# Side-chain edits in a nanobody against a Nitriliruptor protein

The target was a pyridoxamine 5'-phosphate oxidase family protein from Nitriliruptor.

Target sequence: MERPPRPGDLVSLDPERCVELLGAAPWVRIGFVADGAPSILPINVLLYDDAIFFRTAPGSKLGTAAASGTVAIEADGGDEDTRVGWSVLARGEASIVTDPDVKEALFALPFEPWALPDENFFWVRIDVASISGRQIVRE

Starting nanobody, numbered sequentially along its chain: QLQLVESGGGLVQAGGSMRLSCAASGSSSFIYSGWHRQAPGKQRELVAAIVFGFTRYDDSVKGRFTISRDNTKNTVYLQMNSLKVEDTAVYYCARGQFARGKLQYYWGQGTQVTVSS

Backbone model:
């Protein structure tokens, strides 16, 4: 028996929907620890090979924190007219991409970041340990 | 031109084991790889999937079936152990790529698995 959620309930999103929403988001937010404190910045990401990738500049606080460590990726959105909102949260371990075959594969994919980093950048891979999402039901 | 080739189906005794394979042609990277099945008169249902690196299983097969993949062969496998008559169905491979904000799904033609008592 299917039992519909009540209006205003938060319902869990299937992993497939989480991936679609995360990948389609024009910006996501990355949470990381820098200088012993949490930081949140907007970034552009690319989903490939069961991982999340982004580019960052050497020497930035994000670049330093993302060299090794736990990070979070969050995306959200909604429709003001229908008042349907959603959020997706992924957590994982960040590491610098060093494999030239992976770099070649990433260069072959369409990737149009809104923020254009310095020409001196490196790719960061996030190996996702968890992904979840929720949406608000409206009738 | 993406094509999925399923193999490994057939007839097996209850309690037996069988491994299904699904090879993808071409050089593709997938973020969804899965097996679905459809028994006569029933709707197609998820059996097992790898989604963004995470495995999911239908409750009826947990502990008995294992999904895995070999990215160097672009192949996904379903190891089916302790088979029951209720597992009799056509098994379909599904693979998905992220494109234009969606998972674009590709399906195999299906392979029959028949479990005899």
């Amino acid at each position: 028996m299917e039992r519909p959620p009540r209006p205003g309930d938060l319902v869990s999103l299937d992993p497939e929907r989480c991936v679609e929403l995360l990948g389609a988001a024009p910006w996501v937010r990355i949470g990381f620890v820098a200088d012993g404190a949490p930081s949140i910045l907007p970034i552009n990401v690319l989903l490939y090979d069961d991982a999340i990738f982004f580019r960052t500049a050497p020497g930035s606080k994000l670049g330093t924190a993302a060299a090794s460590g736990t990070v979070a990726i969050e995306a959200d959105g909604g429709d003001e007219d229908t008042r349907v909102g959603w959020s997706v949260l992924a957590r994982g371990e960040a590491s610098i991409v060093t494999d030239p075959d992976v770099k070649e594969a990433l260069f072959a994919l369409p990737f149009e970041p809104w923020a254009l980093p310095d020409e001196n950048f490196f790719w960061v891979r996030i190996d996702v340990a968890s992904i979840s999402g929720r949406q608000i039901v409206r009738e | 031109q993406l094509q999925l080739v399923e193999s490994g189906g057939g007839l097996v005794q209850a309690g037996g084991s069988m491994r299904l394979s699904c090879a993808a042609s071409g050089s593709s990277s997938f973020i969804y790889s899965g097996w679905h099945r459809q028994a006569p008169g029933k709707q197609r249902e998820l059996v097992a999937a790898i989604v963004f690196g995470f495995t999911r299983y239908d409750d009826s097969v947990k502990g008995r079936f294992t999904i895995s993949r070999d990215n160097t062969k672009n192949t996904v496998y379903l190891q089916m152990n302790s088979l029951k008559v209720e597992d009799t169905a056509v098994y379909y491979c599904a693979r998905g790529q992220f494109a234009r904000g969606k998972l674009q799904y590709y399906w195999g033609q299906g392979t029959q698995v028949t479990v005899s008592s």

Every structure and outcome here was predicted by computer, and none was measured in an experiment.

## V to E at position 51, R to Y at position 56

The first variant changed two CDR2 residues, V to E at position 51 and R to Y at position 56, and the modelled interface deteriorated sharply. So what had those residues been doing? Both had rested against the target's P15, while V51 also touched its E16 and R56 formed a salt bridge with that glutamate.

The variant could not be placed reliably on the target. Adding an acid near E16 while removing its positive partner probably hurt, though the two effects could not be separated. The start remained the running best.

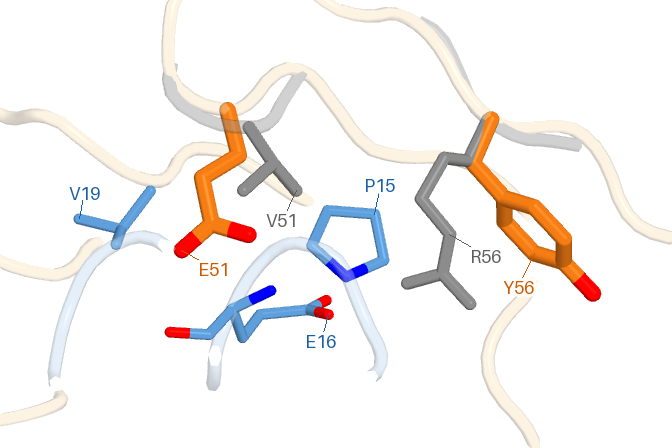
V to E at position 51 and R to Y at position 56, overlaid on the earlier pose, with old side chains gray, new ones orange, and target P15, E16 and V19 blue. In every panel, a dashed line is a polar contact in that particular model; only those that persist from model to model count as bonds in the text.

## F to L at position 30, R to L at position 56

Pairing F to L at position 30 with R to L at position 56 also made the modelled interface deteriorate severely, leaving no dependable pose. F30, in CDR1, had only grazed the target's D50, so the lost charge opposite target E16 was the likelier cause. Keep in mind, though, that R56 was never edited alone.

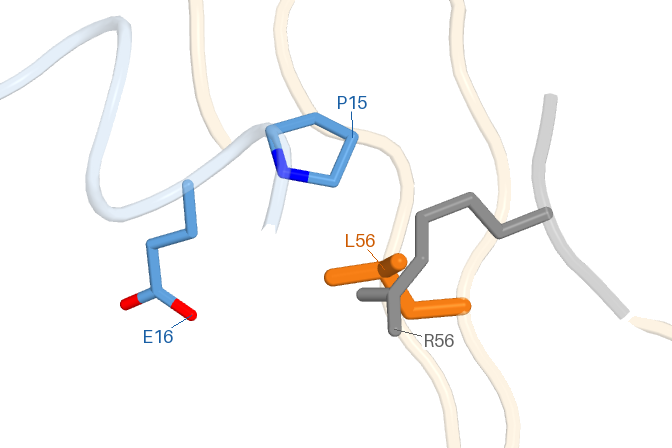
R to L at position 56, beside target P15 and E16.

## L to R at position 103

Over in CDR3, L to R at position 103 brought a large deterioration in the modelled interface. The leucine had lain against the target's E16 and E20, with its backbone hydrogen-bonded to E20. You might have expected arginine to suit two glutamates, yet no trustworthy pose emerged. Nearby opposite charge was apparently not enough.

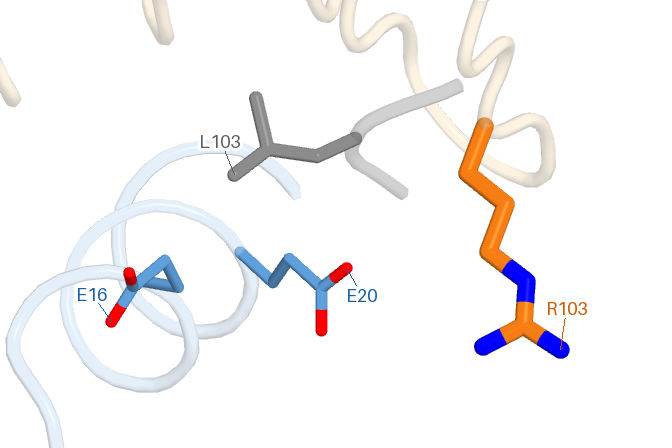
L to R at position 103, overlaid on the earlier pose near target E16 and E20.

## L to H at position 103

With L to H at position 103, the modelled interface again deteriorated badly, and the binder's placement was uncertain. Histidine and arginine differ in shape, but both are more polar than leucine. One reading is that this position suited a nonpolar side chain lying along the carbon stems of the target's glutamates.

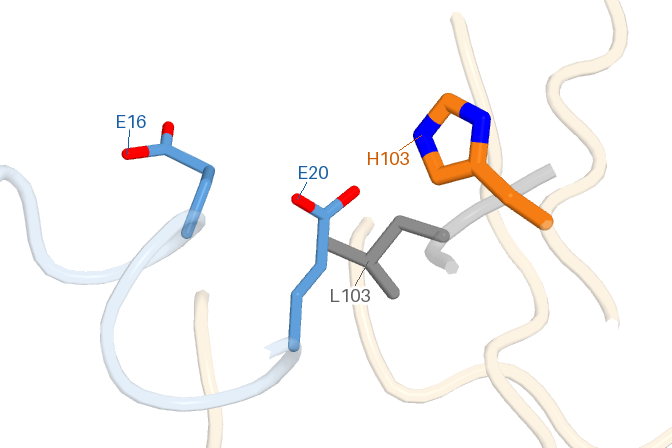
L to H at position 103, superimposed on the earlier pose with target E16 and E20.

## V to H at position 51

Next came V to H at position 51, on its own, and the modelled interface deteriorated steeply. Valine had fitted against P15 and E16 on the target's helix, whereas histidine gave no reliable pose. Taken with the earlier glutamate variant, this suggested little tolerance for a larger, polar side chain here.

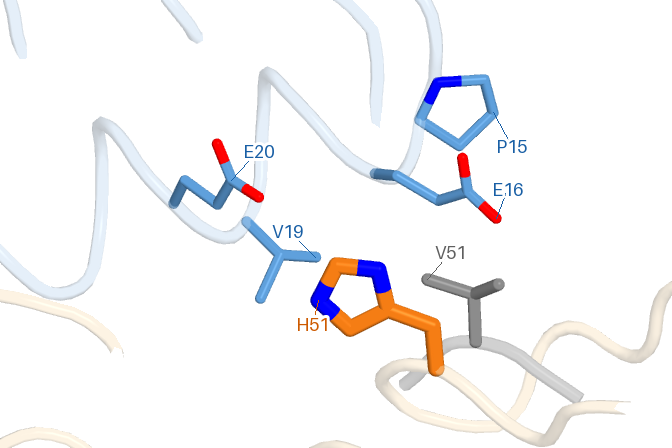
V to H at position 51, with target P15, E16, V19 and E20.

## F to D at position 98

The modelled interface deteriorated with F to D at position 98, although less drastically. This CDR3 ring had covered the target's E20 and G23. Aspartate would have removed that broad surface and put a negative charge near E20, but there was no credible pose in which to check this. The start was still the running best.

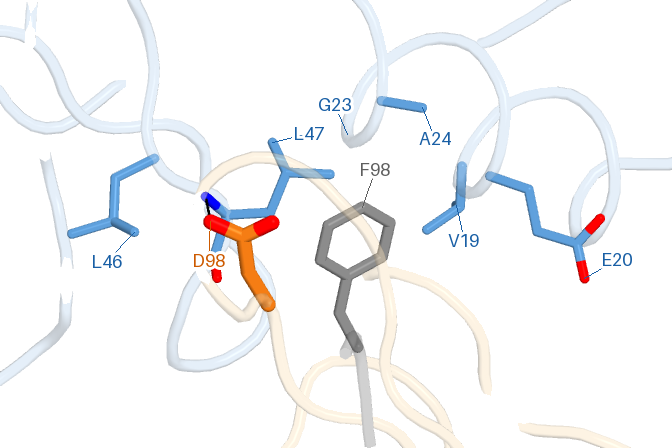
F to D at position 98, near target V19, E20, G23, A24 and L47.

## S to G at position 29

S to G at position 29, in CDR1, improved the modelled interface. Serine had leaned on the target's Y48; glycine instead made a backbone-to-backbone hydrogen bond with its D49. Now notice the knock-on effects. The binder's F30 gained a similar bond with target D50, its I31 reached Y48, and its framework R69 added a salt bridge to D49.

Glycine allows backbone angles that other residues resist, which may have let the two loops settle together. Although the binder's L103 lost its contact with target E16 and its hydrogen bond to E20, this variant became the running best.

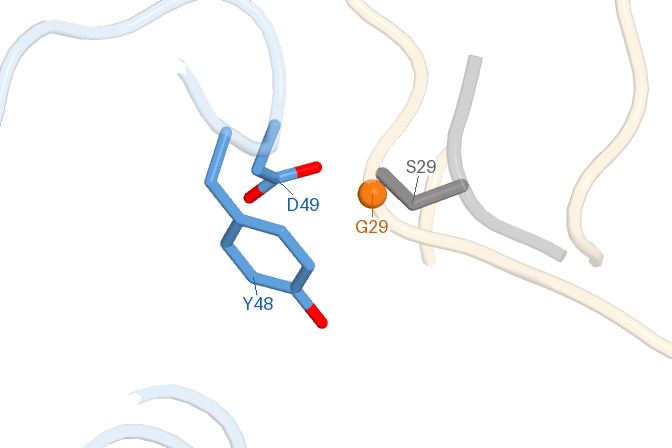
S to G at position 29, beside target Y48 and D49.

## G to E at position 29

From there, G to E at position 29 made the modelled interface deteriorate. Like serine, glutamate rested on the target's Y48 in place of bonding to the D49 backbone. The binder's F30 and F52 lost their backbone hydrogen bonds to target D50, and its I31 left Y48. That similar behavior from two different side chains supported a need for glycine, and G29 stayed.

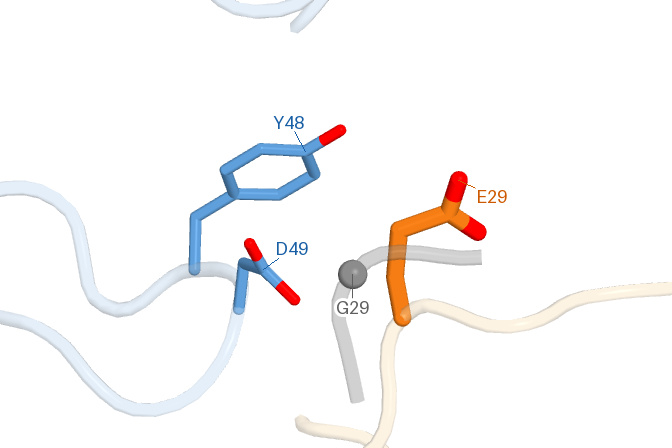
G to E at position 29, with target Y48 and D49.

## I to V at position 31

Trimming one carbon, with I to V at position 31, improved the modelled interface. Isoleucine had touched the target's V19, L47, Y48 and D50, and valine kept all but D50. Elsewhere, the binder's V51 gained contact with target V19, while its G53 lost a hydrogen bond to D50.

A smaller side chain may have allowed closer seating against the helix, but these mixed changes did not clearly explain the gain. V31 joined G29 in the running best.

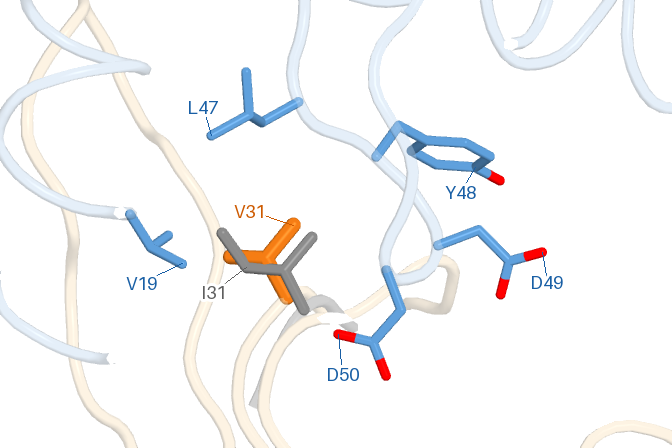
I to V at position 31, among target V19, L47, Y48, D49 and D50.

## F to G at position 30

When F to G at position 30 followed, the modelled interface deteriorated. The new glycine kept the backbone hydrogen bond to target D50 and even added one to D49. However, the binder's R69 lost its salt bridge with D49, and its V51 parted from target V19. Perhaps consecutive glycines left the loop too loose. An extra hydrogen bond did not guarantee a better design, and F30 was retained.

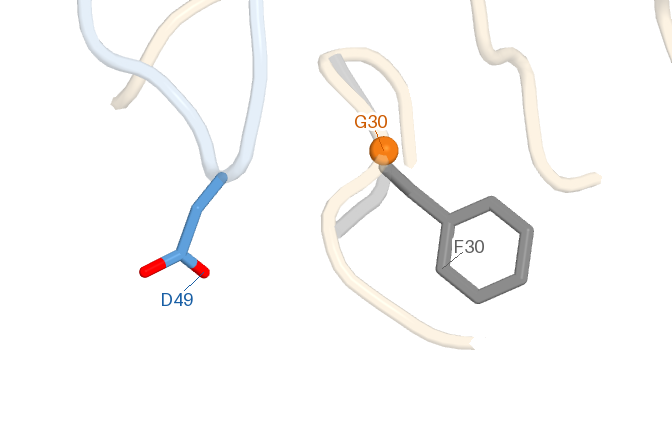
F to G at position 30, next to target D49.

## F to L at position 52, F to I at position 54

Back in CDR2, F to L at position 52 came together with F to I at position 54, and the modelled interface improved. Leucine kept the ring's contacts with the target's V19, L47, D50, A51, I52 and V128, along with the backbone hydrogen bond to D50, giving up only I131. Isoleucine lay along the same target strand as its predecessor, from V128 to I131.

The binder's G53 also regained its hydrogen bond to D50, although its V31 lost touch with target V19. Smaller aliphatic side chains plausibly covered much the same surface with less crowding. This comparison alone could credit neither edit, and both entered the running best.

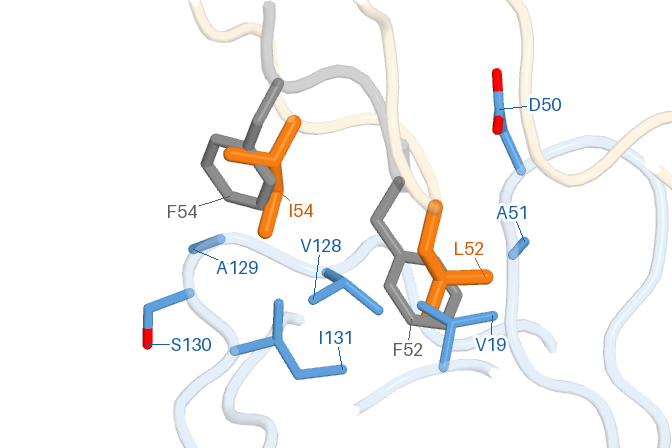
F to L at position 52 and F to I at position 54, with target V19, D50, A51 and V128 through I131.

## R to N at position 100

R to N at position 100 left the modelled interface essentially unchanged. Neither residue made lasting contact with the target from this spot in CDR3, which probably explained why removing a charge mattered so little. The running best kept R100.

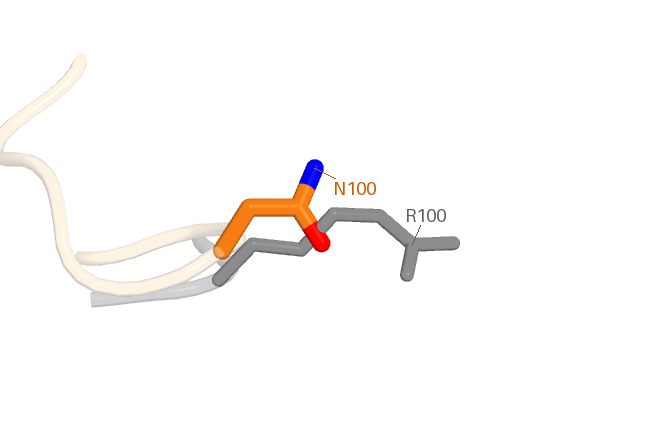
R to N at position 100, with no target residue near enough to show.

## G to H at position 53

With G to H at position 53, the modelled interface deteriorated. Glycine's backbone had hydrogen-bonded to the target's D50, whereas histidine merely brushed D50 and V128. Next door, the binder's I54 came away from target S130 and I131. Adding a bulky side chain seemed to have displaced this part of CDR2, and the edit was not kept.

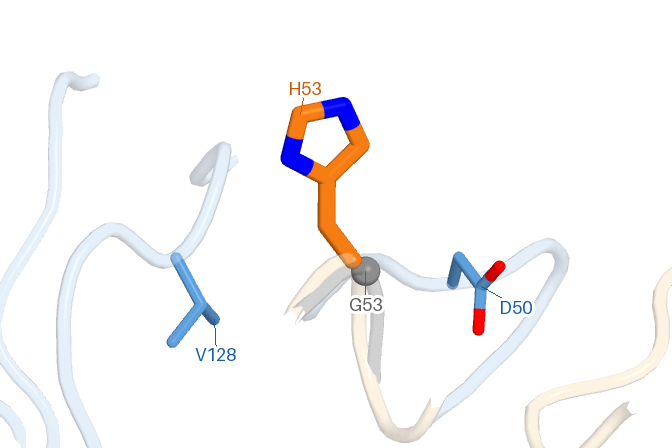
G to H at position 53, near target D50 and V128.

## L to R at position 52

The modelled interface deteriorated dramatically after L to R at position 52. Leucine had nestled among largely nonpolar target residues, including V19, L47, I52 and V128. No convincing pose remained with arginine, presumably because a long, charged side chain is costly to bury in such a patch, even with the target's D50 nearby.

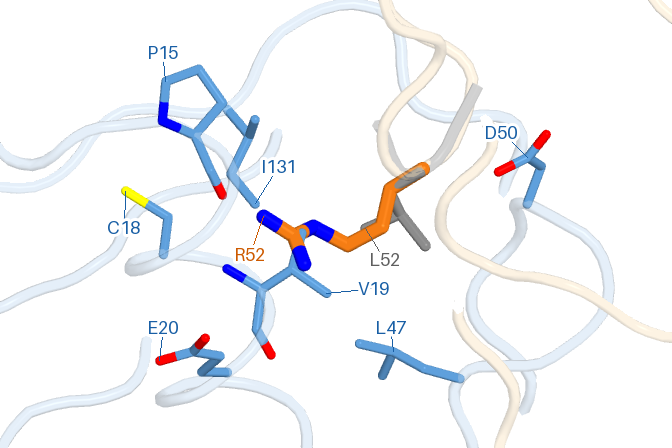
L to R at position 52, overlaid on the earlier pose among target residues including V19, L47, D50 and I131.

## L to F at position 52

Restoring the ring, with L to F at position 52, caused the modelled interface to deteriorate. Phenylalanine kept all of leucine's contacts and added the target's L22 and I131. But look at its neighbor: the binder's I54 lost target V128, A129 and I131.

The larger residue apparently gained its contacts at that neighbor's expense. This variant isolated position 52 and showed that leucine was preferred to phenylalanine, at least alongside I54.

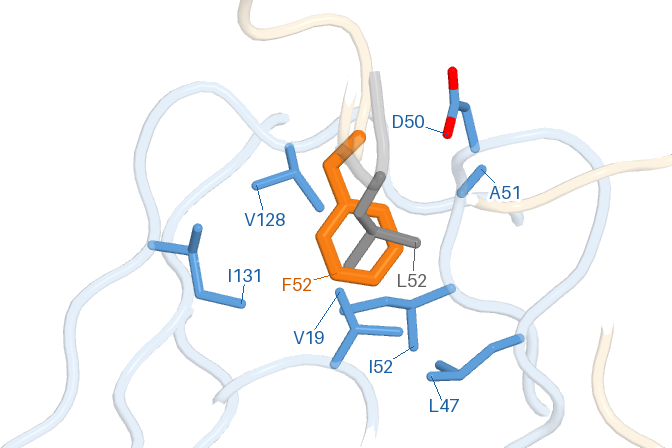
L to F at position 52, with target V19, L47, D50, A51, I52, V128 and I131.

## L to I at position 52

The modelled interface held about steady with L to I at position 52. The new side chain traded contact with the target's own I52 for its I131, preserving the other contacts and the backbone hydrogen bond to D50. Size and nonpolar character seemed to matter more than branching. L52 stayed in the running best.

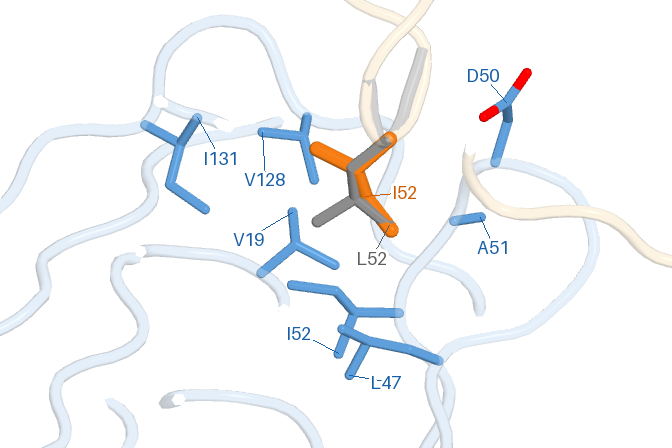
L to I at position 52, among target V19, L47, D50, A51, I52, V128 and I131.

## G to Q at position 101

G to Q at position 101 made no appreciable difference to the modelled interface. This CDR3 glycine had scarcely reached the target's A24, while glutamine lay against it and hydrogen-bonded to its backbone. Meanwhile, the binder's F98 lost contact with target E20, so gain and loss may have cancelled. The edit was not carried forward.

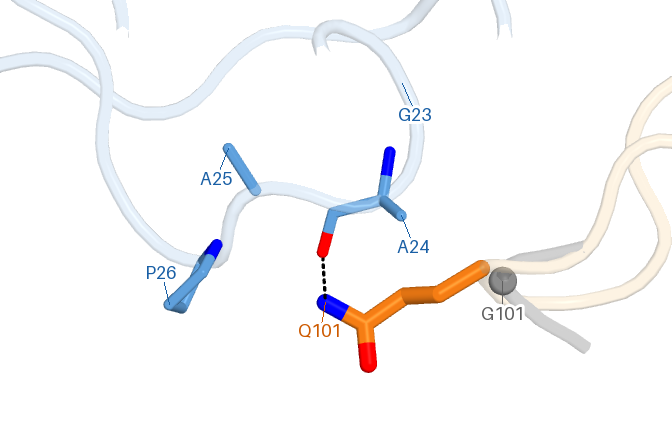
G to Q at position 101, beside target G23, A24, A25 and P26.

## I to M at position 54

After I to M at position 54, the modelled interface was much the same. Methionine covered the target's V128, A129, S130 and I131 as isoleucine had, suggesting that this strand accepted either a branched or a flexible nonpolar partner. The running best kept I54.

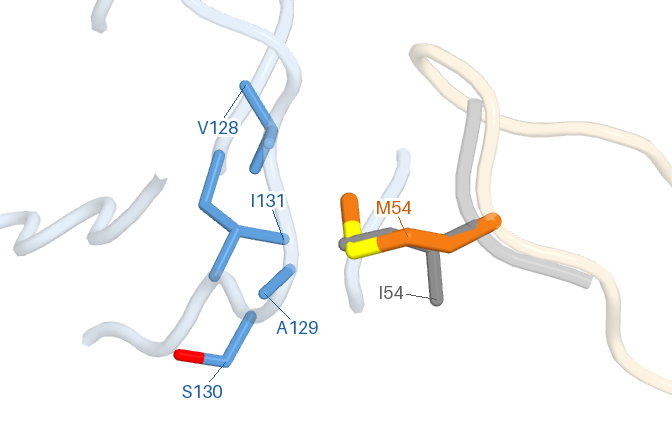
I to M at position 54, along target V128, A129, S130 and I131.

## The overall best and what the predictions favored

The best design carried S to G at position 29, I to V at position 31, F to L at position 52 and F to I at position 54. Its modelled interface was greatly improved over the start and was predicted with confidence.

Its sequence was: QLQLVESGGGLVQAGGSMRLSCAASGSSGFVYSGWHRQAPGKQRELVAAIVLGITRYDDSVKGRFTISRDNTKNTVYLQMNSLKVEDTAVYYCARGQFARGKLQYYWGQGTQVTVSS

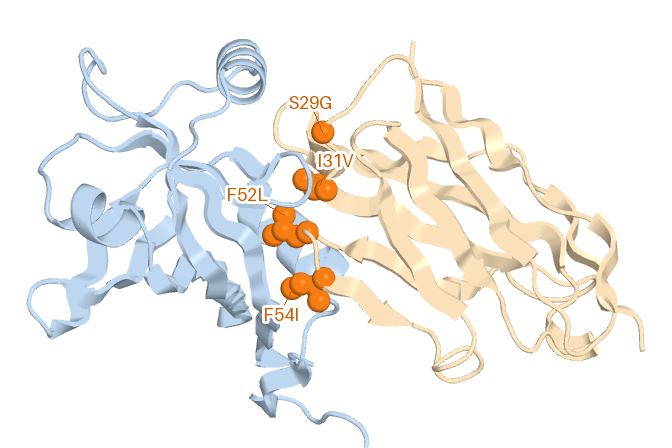
The whole final complex, with the target pale blue, the binder pale orange, and side chains that differ from the start as orange spheres.

So what did this target want from a binder? At its acidic D49 and D50 loop, the predictions favored backbone hydrogen bonds from binder positions 29, 30, 52 and 53, accompanied by salt bridges from R69. Glycine did best at 29 and 53, whereas phenylalanine beat glycine at 30.

On the adjoining nonpolar surface, they favored moderately sized aliphatic binder residues: valine at 31, leucine or isoleucine at 52, and isoleucine or methionine at 54. Along the target's helix, they favored keeping the binder's small V51, aromatic F98 and nonpolar L103, and probably R56 for its salt bridge to target E16. Binder positions 100 and 101 each tolerated the one edit tried.

The predictions argued against charged or polar replacements at binder positions 51, 52, 98 and 103, and against extra bulk that cost a neighboring residue its contacts.